A tryptophan in a loop of the target, a bacterial octanoyltransferase, marked the site examined here, together with a neighboring strand, several basic side chains and a patch of valines. The binder was a 63-residue miniprotein. All structures and effects on binding described below, however reasonable they appear, were computed and not measured.

Target sequence: MVEWRISEAPVQYDEALSFMEARVAQIHAGEADEMIWLLEHPPIYTAGTSAKRADLVDPDRFPVYEAGRGGQYTYHGPGQRIAYVMLDLNKRGRDVRKFVQQLEEWVIAALAEFNVSGAIRDGRVGVWVTRPEKPLGADGMPAEDKIAAIGVKLRRWVSFHGISINVDPDLSHFEGIIPCGIRDHGVTSLVDLGIPATMVDLDVALAATFARTFGDKPAHAR

Starting binder sequence: RHIMLSPPARSDEDFRRLRREARAEAEANGLKVPDLDDYFDINLFADKDGKLRVQLEERKEFQ

Structure prediction before any mutation:
């Protein structure tokens, strides 16, 4: 059984982190169910384990948290849906690459509910959308913008952290950081693509599509 | 000992090698490591080129 929780009010980052660490320990101990937690944060920057100070272009714009996750800086704020993913890979299979692929496939399935064709890029993390109306990229291919970011931590093979999906955030807030992997690409959102989606619309799509990726059988437990 | 971050693994073979090295180093320092996953978290993230990386991170309470 996977518990679904939606927090309507913005959640403070430290509260979310403390909750996730306690829940992961409980899941590992068999004392709590797996969980998907849908929320928003107030405007913040988070620094992963590979974050470099030079990538924080505007250090005074928003509070900065050390996230404990891998990776570089990212932005969270109103209009960006966070899905924190607390799944037990001991039961679902201890395959890290497959798990990230499943998360990407889930996001792609949810975006398809809005007729948005997202793609996994070979060896790249996140979900990307082609922008044929924009100038060609540096490689002569259509421009691509990132609509969802994925970064997770496994503790005793129970996941936490998760996914951010841009519904209608203020995309200019990304200008205060240089997130790696986006130097030659932009960011986008459902609303930036011209789709008048709400956070609730995305929550429905995420719930409706979760079972297709994770629920038809044990998540490759071997 | 300092808190350790492995180099990011580029493949499953690299990840298995990094886990073997982490166990060997812990044992060389006199630790009994019946379950490596009690001492290390696994980070899954994008590197500078957007590519998937897998990294071991030693947990602070077990340094």
């Amino acid at each position: 059984m996977v518990e679904w929780r939606i927090s309507e009010a913005p959640v403070q980052y430290d509260e979310a982190l403390s909750f996730m660490e306690a829940r992961v320990a409980q899941i590992h101990a068999g004392e709590a169910d797996e969980m998907i937690w849908l929320l928003e944060h107030p405007p913040i920057y988070t620094a992963g384990t590979s974050a470099k100070r030079a990538d924080l272009v505007d250090p005074d714009r928003f509070p900065v948290y050390e996230a404990g996750r891998g990776g570089q800086y990212t932005y969270h704020g109103p209009g960006q849906r966070i899905a924190y993913v607390m799944l037990d890979l001991n039961k679902r299979g201890r395959d890290v690459r497959k798990f990230v692929q499943q998360l990407e496939e889930w996001v792609i399935a949810a975006l398809a509910e809005f007729n948005v064709s997202g793609a996994i890029r070979d060896g790249r993390v996140g979900v990307w959308v082609t922008r044929p109306e924009k100038p060609l990229g540096a490689d002569g291919m259509p421009a691509e913008d990132k609509i969802a970011a994925i970064g997770v931590k496994l503790r005793r093979w129970v996941s936490f952290h998760g996914i951010s999906i841009n519904v209608d955030p203020d995309l200019s807030h990304f200008e205060g950081i240089i997130p790696c992997g986006i130097r030659d690409h932009g960011v986008t959102s459902l609303v930036d693509l011209g789709i008048p989606a709400t956070m609730v619309d995305l929550d429905v799509a995420l719930a409706a599509t979760f079972a297709r990726t994770f629920g038809d059988k044990p998540a490759h437990a071997r | 000992r300092h808190i350790m971050l492995s180099p990011p693994a580029r493949s499953d073979e690299d990840f298995r090698r990094l886990r073997r090295e982490a166990r060997a180093e812990a044992e060389a320092n006199g630790l009994k490591v019946p379950d490596l996953d009690d001492y290390f978290d696994i980070n899954l993230f994008a590197d500078k080129d957007g590519k998937l990386r897998v990294q071991l991170e030693e947990r602070k309470e077990f340094q």

In the starting model, the binder's second strand paired with the target's backbone, I42 with L154 and L44 with V152. Binder D37 lay against target W157, and binder D41 formed salt bridges with target K153 and R155. Each design was compared with the parent sequence, meaning the best found up to that point.

## Design 1: N43S

N43S was strongly disfavored by the calculation and was dropped. In the binder's second strand, N43 had rested against target G70 and hydrogen-bonded to target K153. Serine is shorter, but the mutant could not be placed on the target with confidence, so there were no new contacts to explain the result.

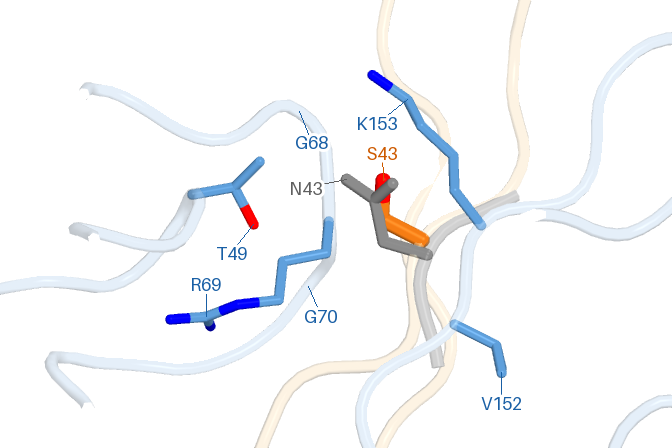
The N43S mutation near target G70 and K153, with the old side chain gray, the new one orange and target residues blue. Throughout, dashed lines are the polar contacts of just the one model drawn; the text follows the consensus of the predictions, so the two can differ.

## Design 2: A46I

A46I ranked worse and was not kept. Further along the same strand, alanine had sat against target V125, whereas isoleucine only grazed V100, E104, R124 and V125. Binder D49 gained a backbone hydrogen bond with target G123, but binder G50, K51 and L52 lost contacts, including the G50 backbone bond to V125. The branched side chain may have unseated this stretch without fitting well itself.

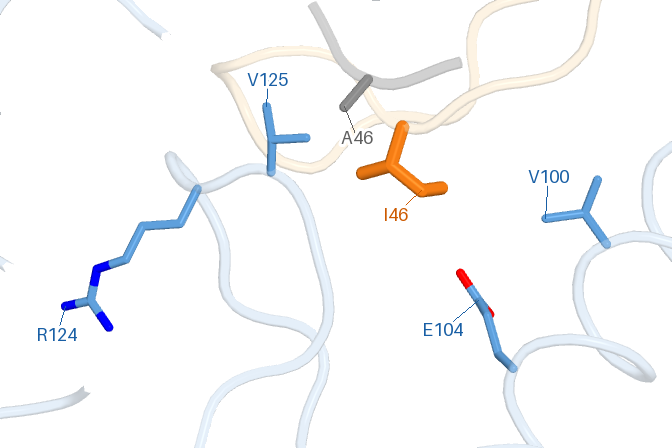
A46I beside target V100, E104, R124 and V125.

## Design 3: A9L and A46P

A9L with A46P was predicted to boost binding, and the pair entered the parent sequence. In a binder loop, L9 settled against target R97, which alanine had scarcely reached. P46 preserved the contact with target V125, and binder F15 gained one with V96. Added nonpolar contact was a plausible cause, although the shares of the two mutations could not be separated.

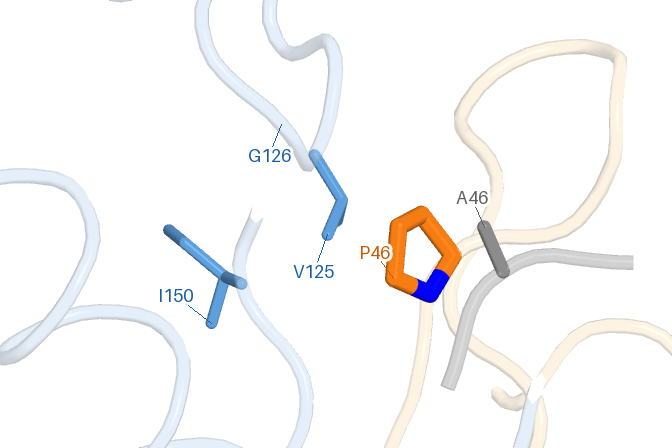
A46P with target V125, G126 and I150.

## Design 4: N43S and K51R

Combining N43S and K51R left the ranking about level, and neither was adopted. S43 hydrogen-bonded to the backbone of target G70 instead of to K153, while arginine at 51, in the third strand, was as marginal a contact as lysine had been. Binder Q55 moved against target T49. Serine at 43 was thus tolerated here, unlike in design 1, suggesting that its effect depended on the surrounding sequence.

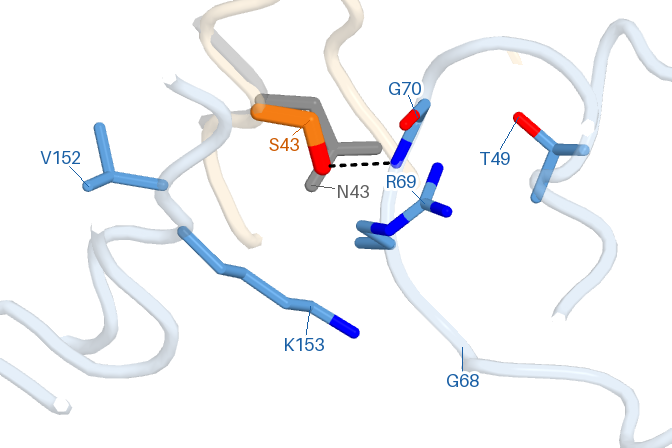
N43S among target R69, G70 and K153.

## Design 5: D35N and K51R

Computed binding was essentially unchanged by D35N with K51R, so the parent sequence stood. Binder loop position 35 had no persistent target contact with either side chain. R51 lay against target G123 and made a backbone hydrogen bond with it, while binder D37 lost a salt bridge to target R94. The gain and the loss may have offset each other.

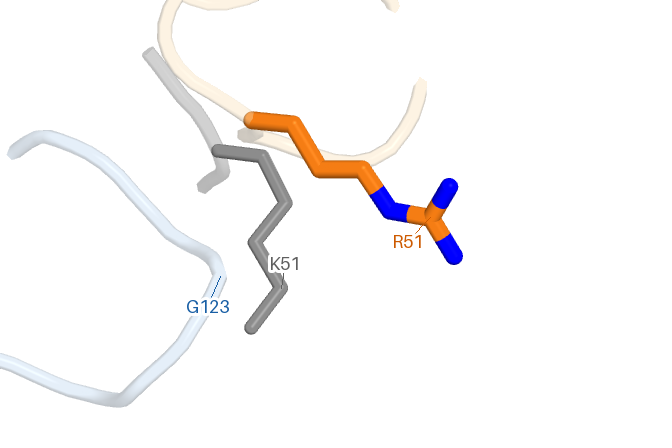
K51R next to target G123.

## Design 6: P46W and Q55H

With P46W and Q55H, the binder was much less likely to bind, by the model, and both were discarded. Tryptophan reached beyond target V125 to V100, E104 and I150, hydrogen-bonding to E104. H55, in the third strand, retained the hydrogen bond to target T49. However, the bonds from binder N43 to target K153 and from binder G50 to target V125 disappeared. The large ring may have made its contacts at its neighbors' expense, though the histidine could also have contributed.

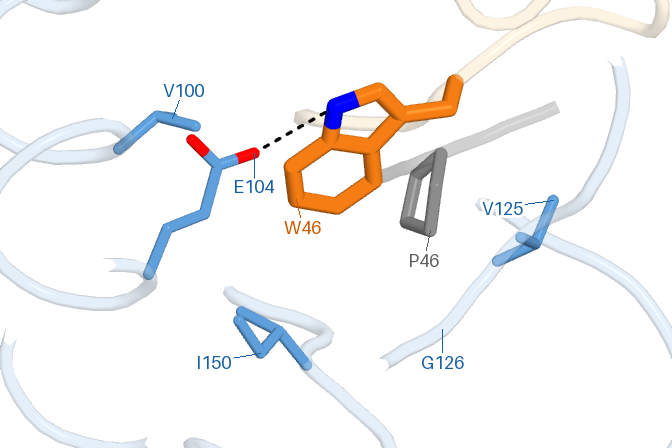
P46W amid target V100, E104, V125 and I150.

## Design 7: L52G and R59A

L52G together with R59A ranked far worse and was rejected. L52, in the third strand, had covered target R97, V100 and V125. R59, in a loop, had leaned on target R155 despite the positive charge of that residue and R156. The mutant yielded no reliable bound structure. Glycine removes a hydrophobic side chain and tends to destabilize strands, which made L52G the likelier cause, but it was not tested alone.

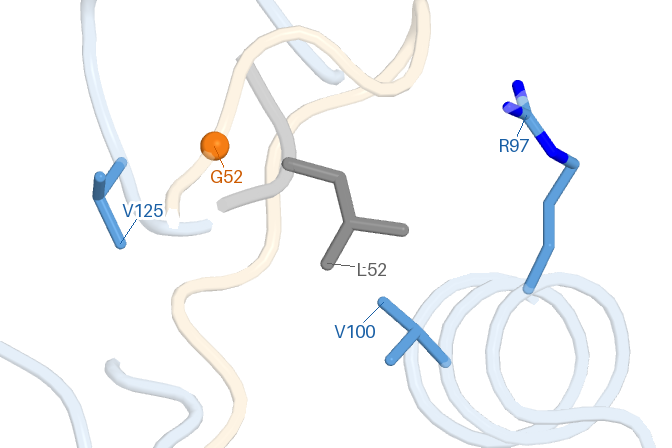
L52G facing target R97, V100 and V125.

## Design 8: I42L and Q55R

Computed binding went down sharply with I42L and Q55R, and the parent sequence was retained. L42 kept the backbone pairing with target L154 and the contacts with L154 and W157, while R55 hydrogen-bonded to target S50 as well as T49. The losses lay elsewhere: binder N43 with target K153, F45 with G71, and G50 with V125. These suggested a shift in how the binder's strands sat, attributable to neither mutation individually.

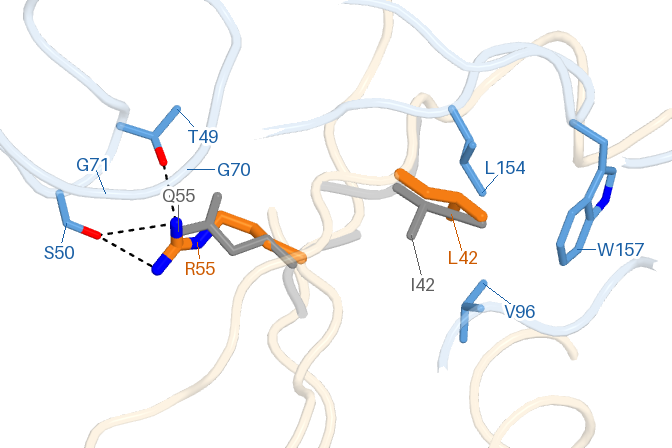
I42L and Q55R with target L154, W157, T49 and S50.

## Design 9: N43S and E58L

The calculation favored N43S with E58L, and both were carried forward. S43 again bonded to the backbone of target G70, while position 58, in the third strand, had no lasting target contact before or after. Binder I3 gained contact with target T49, and binder E57 lost its salt bridge to K153. These changes did not readily explain the improvement. Since N43S had not helped earlier, leucine may have acted through the binder's own fold.

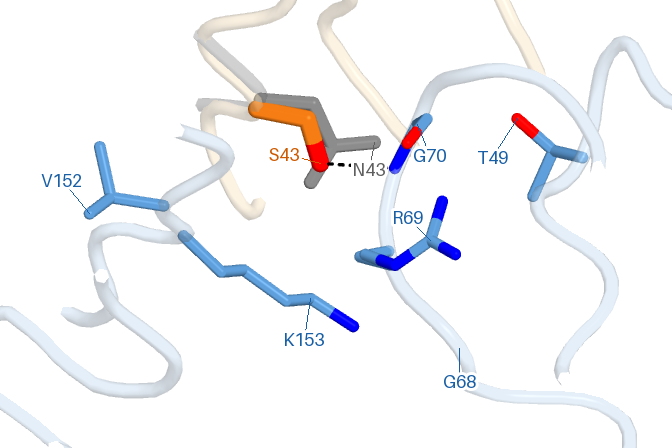
N43S near target T49, G70 and K153.

## Design 10: D41N and L44A

D41N with L44A made little difference to the ranking and was not retained. Neutral N41 replaced the salt bridges to target K153 and R155 with a hydrogen bond to R155, while still touching K153. A44 gave up side-chain contacts with target V96, V100 and V152 but kept its backbone bond to V152, and binder L52 gained contact with R97. Backbone pairing may have mattered more than these two side chains.

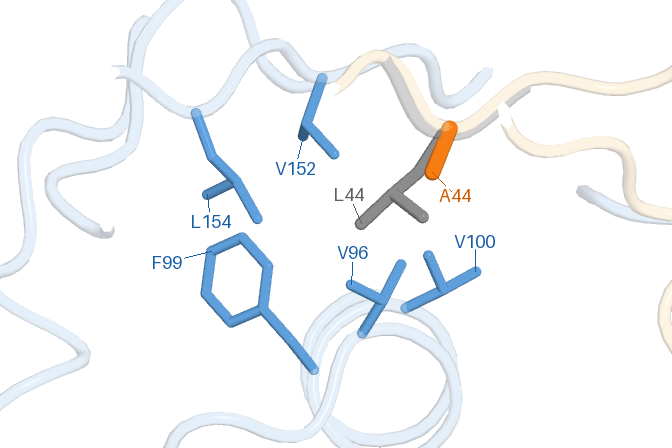
L44A opposite target V96, V100, V152 and L154.

## Design 11: P7A

P7A ranked better and became part of the parent sequence. Neither residue at this first-strand position touched the target consistently. Binder M4 took over from I3 against target T49, and binder L9 gained contact with V96. Proline restricts the backbone and lacks an amide hydrogen, so its removal may have let this segment settle more comfortably.

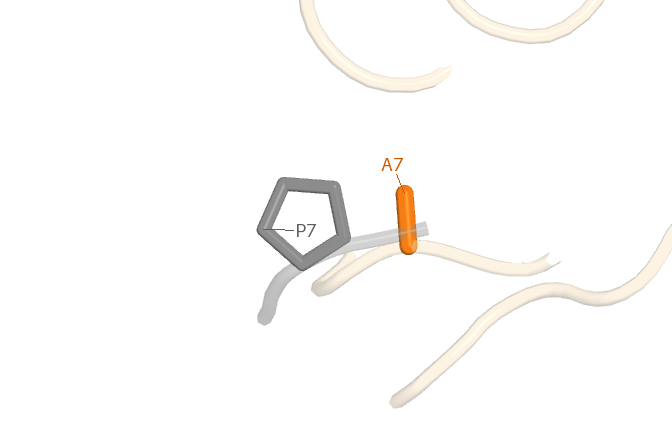
P7A, with no target residue close enough to be drawn.

## Design 12: P46R and D49E

The calculation was roughly indifferent to P46R with D49E, which were set aside. Arginine exchanged contacts with target V125 and C180 for contact with I120 and a salt bridge to E104. In the adjoining loop, E49 made a backbone bond with target G123. Binder K51 traded target G123 for a salt bridge to D122, but the binder's G50 bond to V125 and D12 salt bridge to R97 were lost. The new polar contacts apparently did no more than compensate.

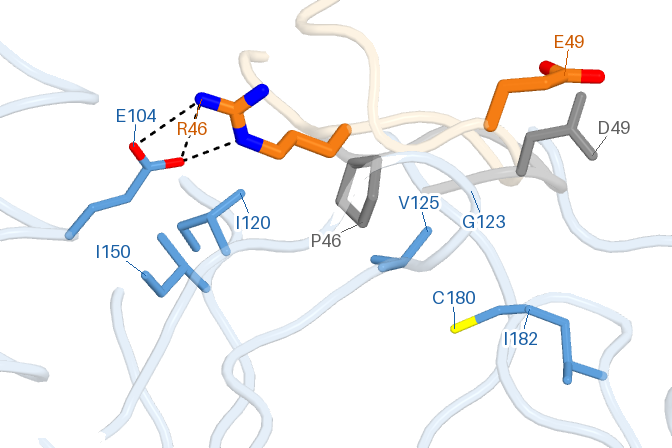
P46R and D49E with target E104, I120, G123, V125 and C180.

## Design 13: L52Y

L52Y was predicted to diminish binding and went no further. Tyrosine stayed against target V100 and hydrogen-bonded to E104, but lost leucine's contact with V125. The binder's G50 backbone bond to V125 and its K51 contact with G123 also vanished. The longer aromatic side chain probably suited this valine patch less well than leucine.

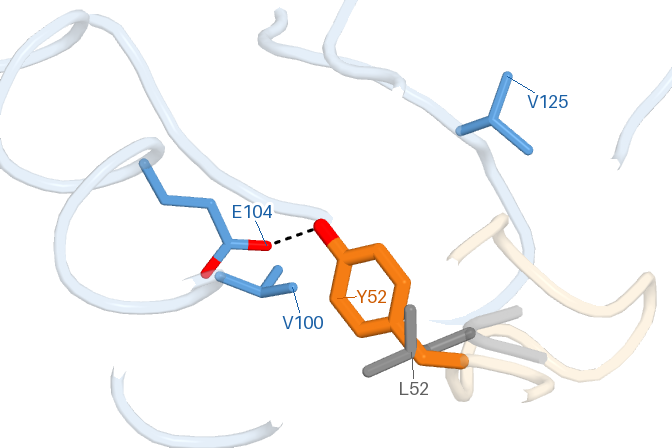
L52Y beside target V100, E104 and V125.

## Design 14: R10H and F45I

The pairing of R10H and F45I was disfavored by the calculation, leaving the parent sequence intact. Binder loop position 10 kept its backbone hydrogen bond to target R97. In the second strand, phenylalanine had spanned target G70 and G71, whereas isoleucine reached only G70. Binder M4 and F15 lost contact with target T49 and V96, respectively, although K51 gained a salt bridge to D122. A flat ring may cover glycine backbone better, but F45I was not isolated.

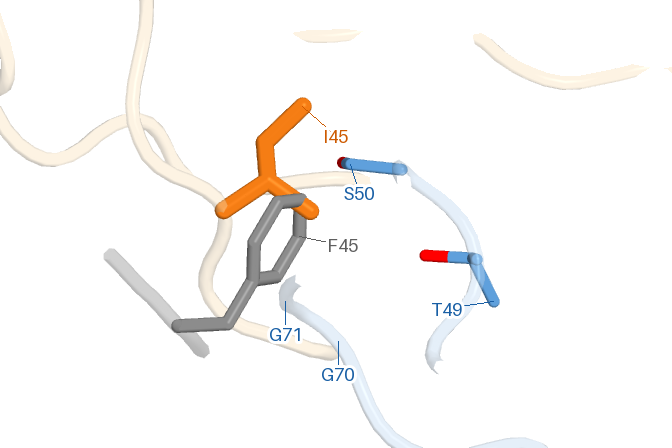
F45I over target G70 and G71.

## Design 15: S43D

S43D ranked about the same as the parent sequence and was not taken up. Aspartate kept the hydrogen bond to the backbone of target G70, lay against R69 and formed a salt bridge with K153, as did binder E57. The charges were complementary, but the cost of stripping water from them may have canceled the benefit.

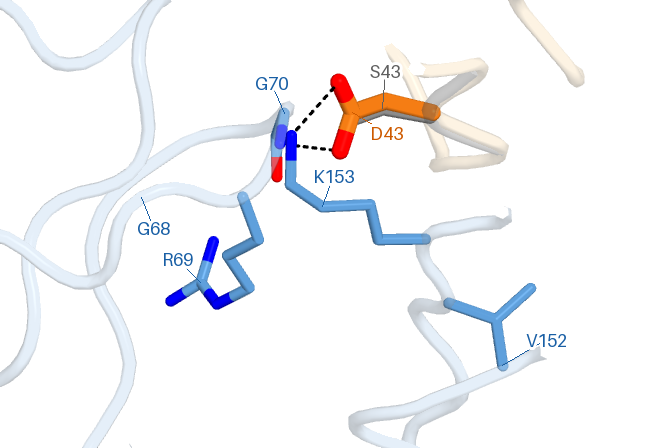
S43D among target R69, G70 and K153.

## Design 16: M4K and K51R

No clear change in computed binding followed M4K with K51R, and neither was kept. In the first strand, K4 replaced methionine's packing against target T49 with a hydrogen bond to its backbone. R51 left target G123 and approached the like charge of R124, to which binder D49 gained a backbone hydrogen bond. Both positions appeared tolerant.

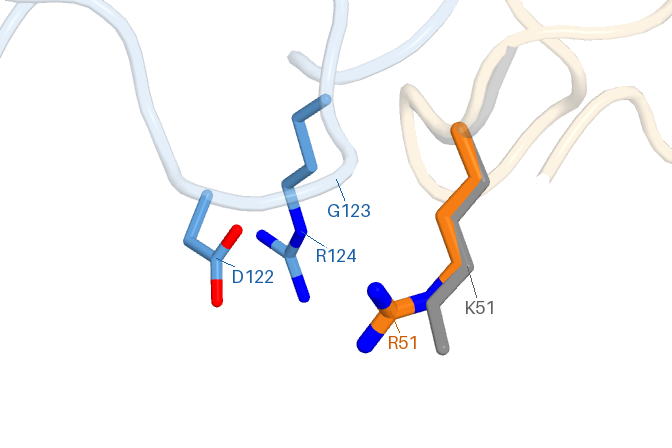
K51R near target D122, G123 and R124.

## Design 17: S43Q

S43Q was neither favored nor disfavored, so serine remained. Glutamine preserved the bond to the backbone of target G70 and added contact with R69 and K153, while binder K51 lost touch with target G123. As with aspartate, more contact here brought no predicted advantage.

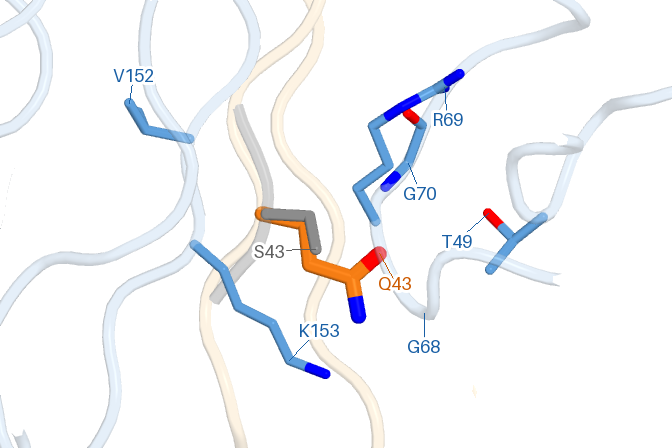
S43Q with target R69, G70 and K153.

## Design 18: D12S and D49E

D12S with D49E left predicted binding much as it was, and the parent sequence was unchanged. In the binder's first helix, D12 had bridged to target R97 while sitting near the like-charged D95. Serine removed both attraction and repulsion, which may have balanced out. Binder position 49 only brushed target R124 with either acid.

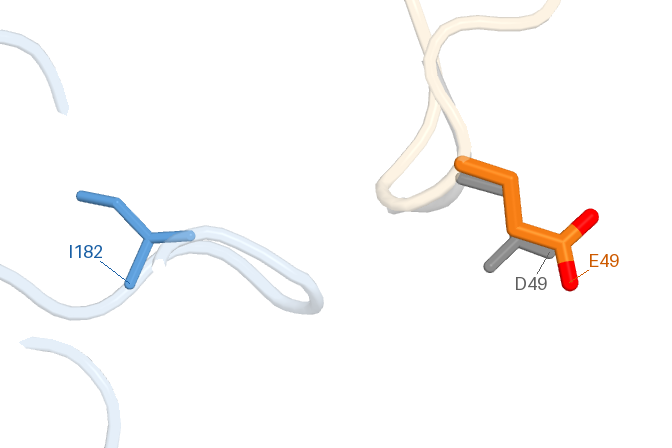
D49E near target I182.

## The resulting binder

Design 11 was the best overall, carrying P7A, A9L, N43S, A46P and E58L. It ranked far better than the starting binder, and its interface was predicted with confidence.

Final binder sequence: RHIMLSAPLRSDEDFRRLRREARAEAEANGLKVPDLDDYFDISLFPDKDGKLRVQLELRKEFQ

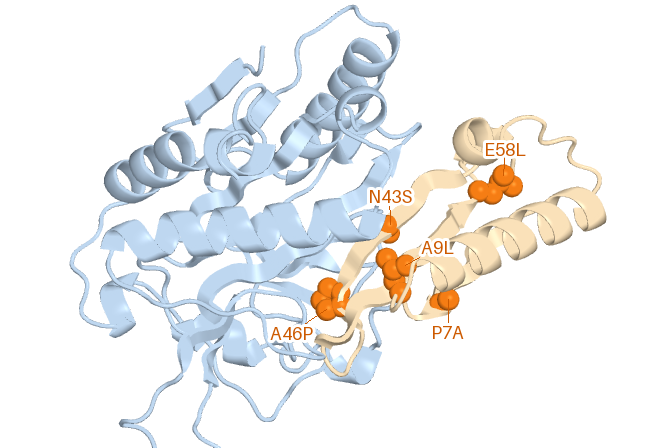
The final complex, with the target pale blue, the binder pale orange and side chains that differ from the start shown as orange spheres.

## What the target asked of a binder

The predictions favored a strand paired through binder positions 42 and 44 with target L154 and V152. Around it, the best model used nonpolar side chains: L9 and F15 against target V96, I42 against W157, the F45 ring over G70 and G71, and compact P46 with aliphatic L52 against V125. Binder D12, D37 and D41 met the target's basic residues, although designs lacking the charge at 12 or 41, or the leucine at 44, held their rank. Position 43 accepted several polar side chains that could bond to target G70.

The calculations argued against isoleucine or tryptophan at 46, glycine or tyrosine at 52, isoleucine at 45, and I42L combined with Q55R, though several of these were tested only in pairs. Loss of the backbone bond between binder G50 and target V125 recurred in poorer designs, and extra salt bridges brought no clear gain. The predictions instead favored preserving that backbone fit while exploring positions away from the interface, such as 7 and 58.